# Nanobody designs against a Moraxellaceae pilus assembly protein

Target, a pilus assembly protein from Moraxellaceae: MQPPRPGGIINFPIREISNLQSCYMPFVLGGGLFIPSNRPVVLGDDVFVVTSLPESSERIPLTGKVIWISHRASGTRPAGFAIQLLGEEGIKFKNAAEKLLVGKLSSANPTFTL

Starting nanobody, numbered sequentially along the chain: QVKLEESGGGLVQAGGSLRLSCAASERLDSSYARAWFRQAPGAEREFVAVILLSDDETYYADSVKGRFTISRDNAKVTVYLQMNNLKREDTAVYFCAVIRNEKYRSRGERSFYWGQGTQVTVSS

Co-folded model of the target and the binder:
Amino acid sequence: MQPPRPGGIINFPIREISNLQSCYMPFVLGGGLFIPSNRPVVLGDDVFVVTSLPESSERIPLTGKVIWISHRASGTRPAGFAIQLLGEEGIKFKNAAEKLLVGKLSSANPTFTL
Amino acid sequence: QVKLEESGGGLVQAGGSLRLSCAASERLDSSYARAWFRQAPGAEREFVAVILLSDDETYYADSVKGRFTISRDNAKVTVYLQMNNLKREDTAVYFCAVIRNEKYRSRGERSFYWGQGTQVTVSS
Repeated sequence: MQPPRPGGIINFPIREISNLQSCYMPFVLGGGLFIPSNRPVVLGDDVFVVTSLPESSERIPLTGKVIWISHRASGTRPAGFAIQLLGEEGIKFKNAAEKLLVGKLSSANPTFTL
Repeated sequence: QVKLEESGGGLVQAGGSLRLSCAASERLDSSYARAWFRQAPGAEREFVAVILLSDDETYYADSVKGRFTISRDNAKVTVYLQMNNLKREDTAVYFCAVIRNEKYRSRGERSFYWGQGTQVTVSS
């Protein structure tokens, strides 16, 4: 029998552009976000995230669906899970994130995904 | 398992107001959040508003900020959505939801529990 599974409401402020670059996933349809976490999650679960973007104190509500799980830290990459962003709030977040990351999404800098 | 019942939907003229209610089948402690989502025909279900039961902090979709207010009645396990200055774009089925804080989630329980929905139609 496994212990109760964490999930539900996630508070995930993104304070620096380098942190956004590490966790934002432009190749996911609608945008994706990797959340470092030791919490067990299940693929396909809905999650609700309150986040913020660098250089803004605005709290942004997002709905997402778990699409990938990294159970174990590997090198400098933490354990966690990725969500596909959903709905109009997801699209607005994607657009704002990509504006902040202009010129950085294809760089050689490592990200937390895969 | 929590059951949710929405009420208060209907037909209203643009510029008008409507108040939705959502009763939960059991009392919900501070480990939960209560939320409203909506789904227009042919569209994805989208977030509208949420209230965190831990501290009553609220968040709104940009499209409804300043017009909609989420609130709750602790004594009756009910959450409300006051909708003012309604627009045709607000026409949708409105769903209430309960979102579990995982600290208290039991094995096999889902993160979201959904109501059946109530129709809101905004006419010109």

All structures and binding effects here are computed, not measured, and may be mistaken.

## Design 1: N101->T + E102->T

In the binder's CDR3, N101 grazes target G7, while E102 packs against target P6 and G7 and hydrogen-bonds to the backbone of G7 and G8. The pair is predicted to be harmful, and the starting design remains the lead. No reliable pose emerges. Threonine may be too short to keep the glutamate's bonds, though neither replacement is isolated.

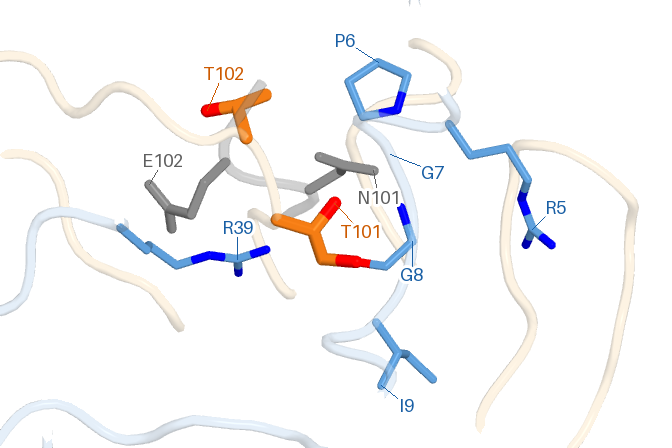
N101->T + E102->T near target P6, G7 and G8, with old side chains gray, new ones orange and target residues blue. Dashes in these pictures mark polar contacts in a single prediction; only those that persist from model to model count as bonds in the text.

## Design 2: A33->W + S106->W

A33 in CDR1 rests against target I9; S106 in CDR3 has no stable contact. This design is predicted to be very harmful and is dropped. Its placement is uncertain. Tryptophan may not fit where alanine meets I9, but S106->W could also be responsible.

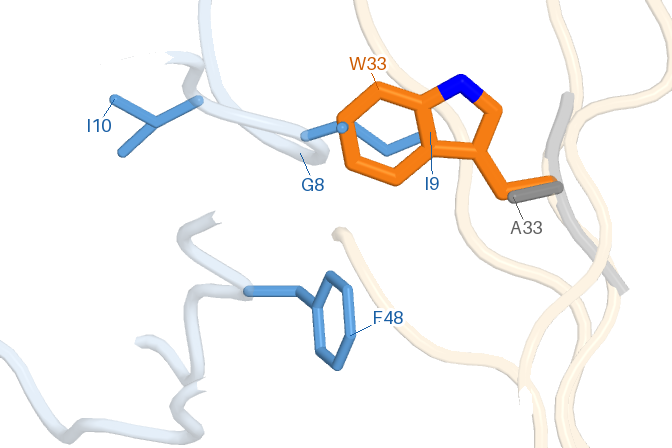
A33->W near target G8, I9 and F48, with the variant overlaid on the earlier pose.

## Design 3: L52->I

L52 in CDR2 packs against target I9. The replacement is predicted to be harmless but no gain, so the lead stands. The binder shifts, and I52 has no consistent partner, suggesting that this contact contributes little in the starting pose.

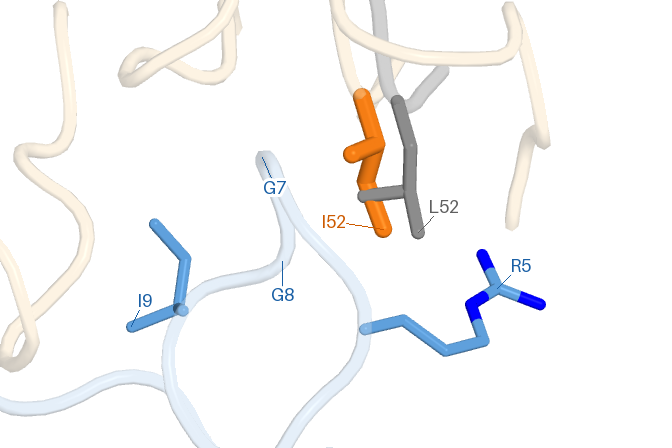
L52->I near target G8 and I9.

## Design 4: E109->P

E109 in CDR3 makes no lasting contact with the target. Proline here is predicted to be strongly harmful and is not kept. The complex cannot be placed with confidence. Contacts do not explain this; proline's constrained backbone may distort the loop.

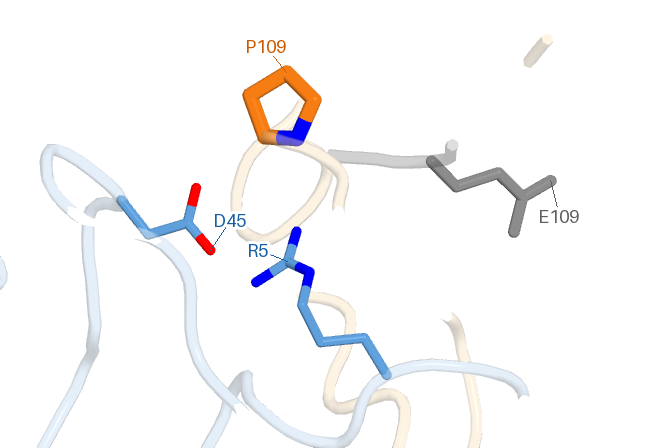
E109->P near target R5 and D45, with the variant superimposed on the earlier pose.

## Design 5: E102->P

E102 in CDR3 lies against target P6 and G7, bonding to the backbone of G7 and G8. Predicted to be very helpful, this replacement becomes the current lead. The pose shifts, and P102 packs against target I10 and V41. Binder A33 gains contact with target G8, binder N101 with target I9, and binder R110 with target D45. Proline probably stiffens the loop in a useful shape and suits these nonpolar neighbors better than a charged group does.

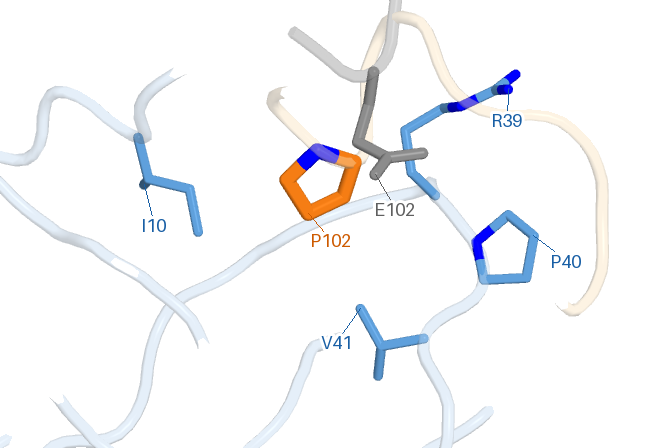
E102->P near target I10, P40 and V41, with the old binder overlaid on the new pose.

## Design 6: L52->I + K103->Y

L52 in CDR2 touches target I9. K103 in CDR3 packs against target R39 and bonds to it through its own backbone. Together the replacements are predicted to be helpful, and both enter the lead. I52 still meets I9. Y103 keeps the R39 contacts and adds target P6, whose backbone gains a hydrogen bond from binder Y104. Removing a positive charge beside R39 may help, but neither replacement is tested alone on this background.

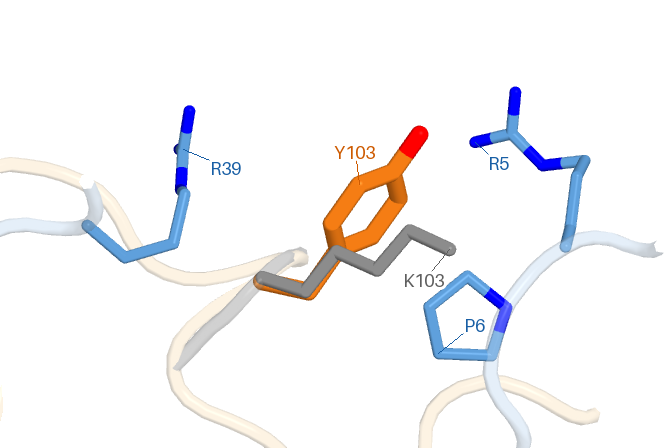
K103->Y near target R5, P6 and R39.

## Design 7: Y32->S + E57->M

Y32 in CDR1 brushes target G8, and E57 in CDR2 forms a salt bridge with target R59. The combination is predicted to be harmful, leaving design 6 in front. Neither new residue holds a contact. Binder Y59 loses its hydrogen bond to target R59, and binder N101 loses bonds to the backbone of target G8 and I9. Uncharged methionine cannot replace the salt bridge, a plausible cost, though Y32->S may contribute.

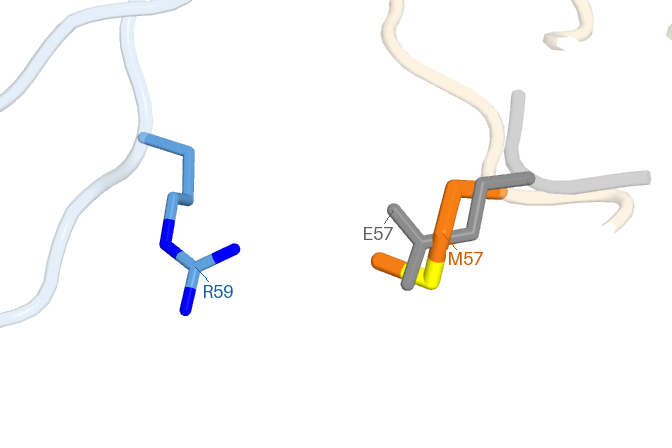
E57->M beside target R59.

## Design 8: V50->F + R107->E

The binder's V50, in CDR2, packs against target F48; R107 in CDR3 has no regular partner. These replacements are predicted to be severely harmful and are discarded. No dependable pose results. Phenylalanine could crowd F48, or the charge reversal could upset CDR3.

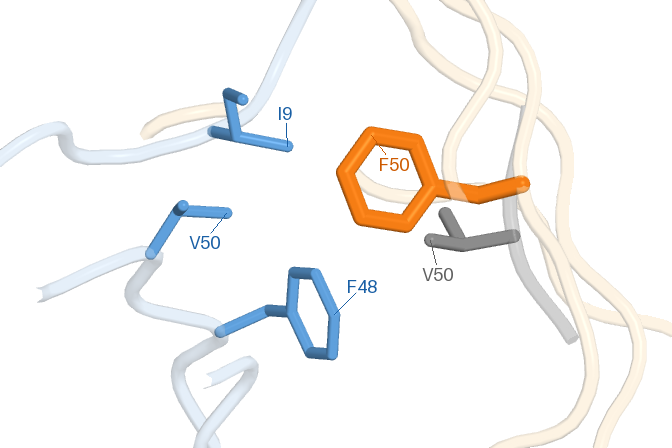
Binder V50->F near target I9, F48 and V50.

## Design 9: S31->T + R110->Y

S31 in CDR1 lightly touches target G8, while R110 in CDR3 skims target G44 and D45. The lead stays, since the pair is predicted to be very harmful. The binding geometry is unresolved. Tyrosine removes a positive charge near acidic D45, and threonine adds a branch beside G8; either could matter.

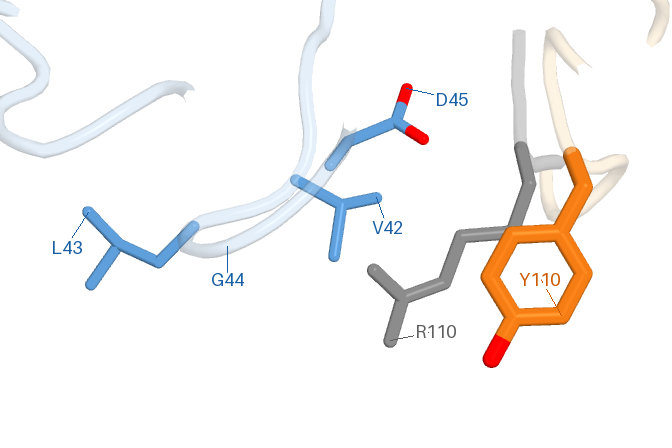
R110->Y near target G44 and D45, with the variant overlaid on the earlier pose.

## Design 10: N101->S

N101 in CDR3 packs against target G8 and I9, hydrogen-bonds to the backbone of G7 and I9, and pairs backbone to backbone with G8. Serine is predicted to be harmless, without improving on the lead, and is not adopted. S101 keeps the packing and backbone pairing but loses the other bonds, and binder Y59 loses its bond to target R59. New contacts may compensate: binder S31 pairs with the backbone of target G8, and binder Y103 reaches target I10.

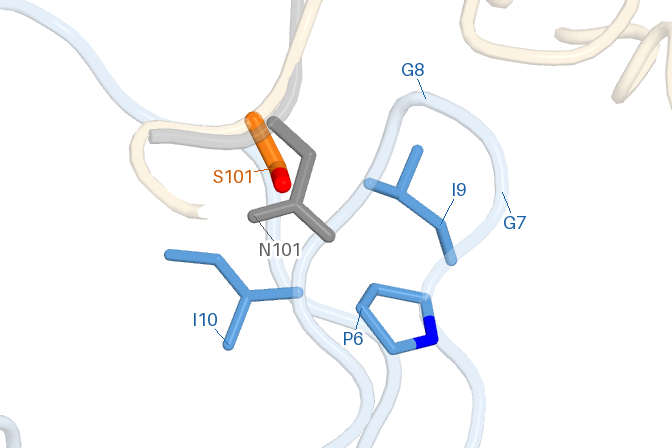
N101->S near target G7, G8 and I9.

## Design 11: Y32->P + F112->A

Y32 in CDR1 only just reaches target G8, whereas F112 in CDR3 lies against target D46, V47 and F48. This pair is predicted to be highly harmful and is set aside. The model finds no trustworthy pose. Alanine would remove most of the packing on that target strand, although proline may also disturb CDR1.

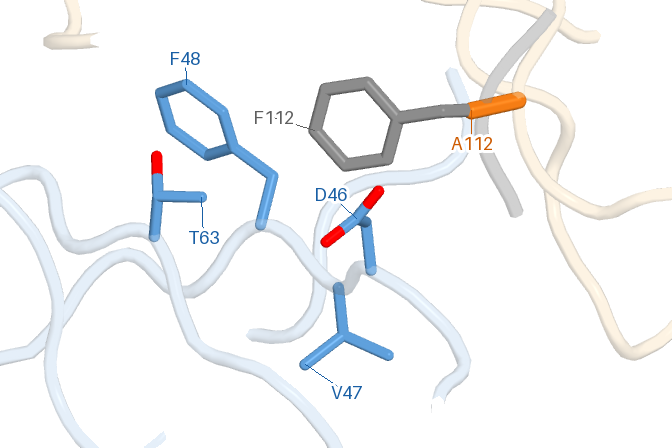
F112->A near target D46, V47 and F48.

## Design 12: Y32->F + F112->Y

Again the starting points are Y32, at the edge of target G8, and F112, on target D46, V47 and F48. Though chemically modest, the exchange is predicted to be very harmful, and the lead is unchanged. The pose is uncertain here too. Position 112 may lack room for a hydroxyl, but every design that alters Y32 also fares worse, so the causes cannot be separated.

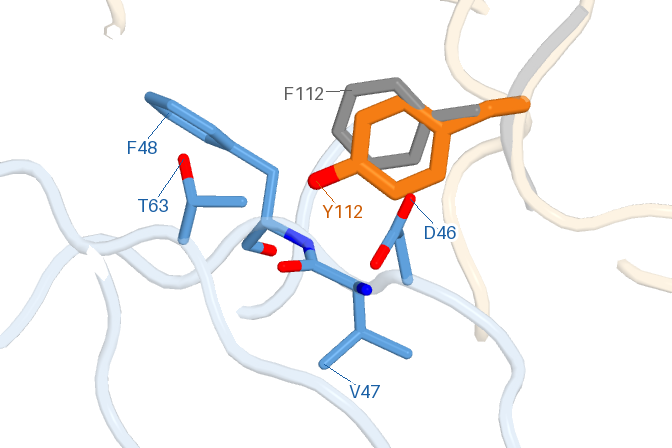
F112->Y near target D46, V47 and F48, with the variant superimposed on the earlier pose.

## Design 13: Y103->S + Y104->P

In CDR3, Y103 packs against target P6 and R39, with a backbone bond to R39. Y104 packs against target R5 and P6 and bonds to the P6 backbone. Replacing both is predicted to be helpful, making this the current lead. The binder repositions: S103 grazes target R39 and P40, and P104 grazes P40. Binder S31 gains a backbone bond with target G8, binder A33 meets target I9, and binder K65 forms a salt bridge with target E58. Meanwhile binder N101 lets go of target I9, and binder Y59 loses its bond to target R59. The new side chains touch little, so the benefit may come from loop shape.

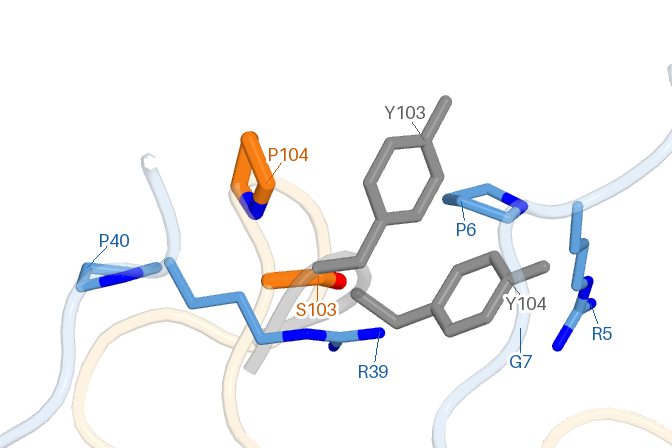
Y103->S + Y104->P near target R5, P6, R39 and P40.

## Design 14: P102->D

P102 in CDR3 now packs against target P40 and makes a backbone hydrogen bond to target R39. Aspartate is predicted to be harmful, so proline stays. D102 lies against target G7 and G8 instead. Packing is lost between binder R100 and target G8, binder N101 and target R39, and binder F112 and target T63. As in design 5, proline seems to shape this loop better than an acidic residue.

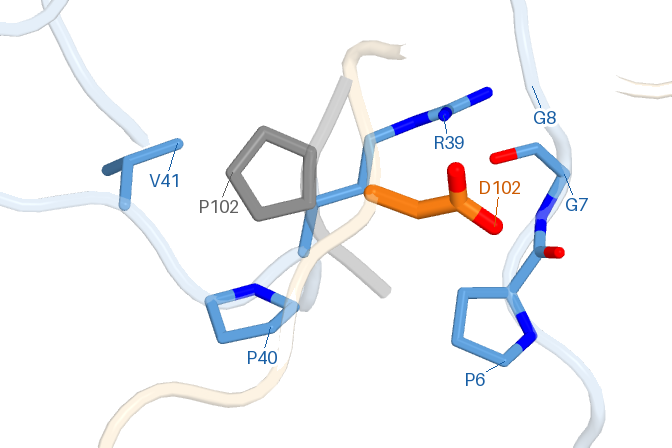
P102->D near target G7, G8, R39 and P40.

## Design 15: S31->W

S31 in CDR1 pairs its backbone with that of target G8. Tryptophan is predicted to be strongly harmful and is rejected. W31 finds no stable partner. Binder I99 leaves target I9, while binder R100 and N101 lose contacts with target G8. New contacts from binder N101 to target I9 and binder S111 to target D45 evidently fall short. The bulky ring probably prevents a close approach to the target's glycine loop.

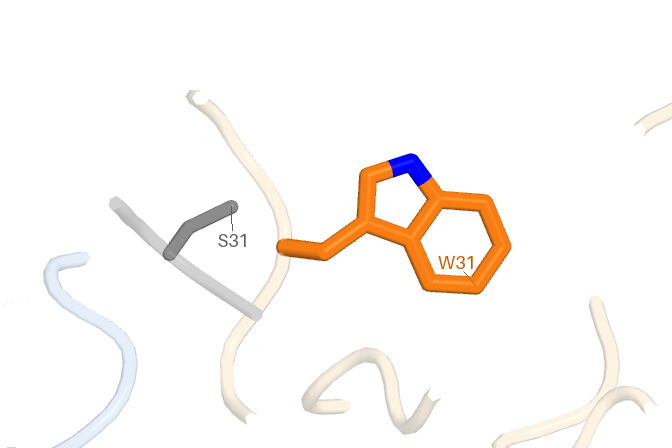
S31->W, with the old binder overlaid on the new pose and no target residue near enough to draw.

## Design 16: I52->F

I52 in CDR2 packs against target I9. This replacement is predicted to be harmful, and isoleucine is retained. F52 touches target I9, F48 and V50; binder Y59 bonds to target R59, and binder N101 to the target I10 backbone. However, Y59 loses its packing on target V50, binder K65 its salt bridge with target E58, and N101 a bond to target G8. The larger ring appears to gain contact at its neighbors' expense.

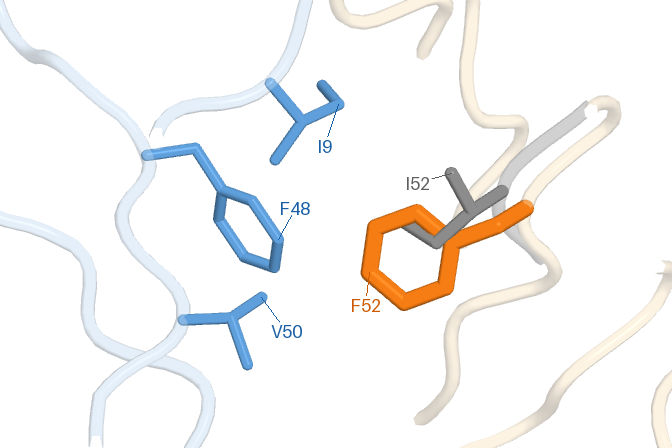
I52->F near target I9, F48 and V50.

## The resulting design

Design 13 is the best overall, carrying L52->I + E102->P + K103->S + Y104->P. It has a confidently modelled interface and is predicted to bind far better than the start.

Final sequence: QVKLEESGGGLVQAGGSLRLSCAASERLDSSYARAWFRQAPGAEREFVAVIILSDDETYYADSVKGRFTISRDNAKVTVYLQMNNLKREDTAVYFCAVIRNPSPRSRGERSFYWGQGTQVTVSS

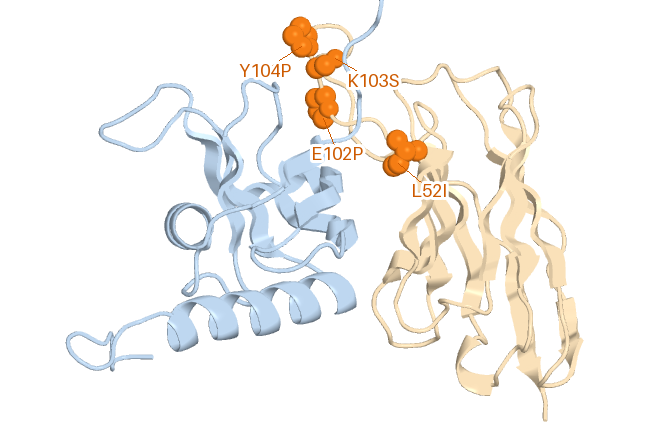
The final complex, with the target pale blue, the binder pale orange and side chains that differ from the start as orange spheres.

## What this target wants

The predictions favor nonpolar cover for target I9, F48 and P61, supplied by binder A33, F47, V50, I52, Y59 and I99. Binder F112 extends this over target D46, V47 and T63. Position 52 does better with an aliphatic side chain than with phenylalanine.

Target G8 is held largely through backbone bonds, favoring a small residue at binder 31 and asparagine or serine at 101. Proline at binder 102, beside target R39 and P40, gives the clearest single gain, and serine with proline at 103 and 104 adds to it.

Salt bridges complete the modelled interface: binder E57 with target R59, binder D62 with target K92, binder K65 with target E58, and binder R110 with target D45.

The predictions argue against tryptophan at binder 31, acids at 102 and proline at 109. With less certainty, because these were tested only in pairs, they also disfavor bulk at 33 or 50 and replacing Y32, E57, R110 or F112.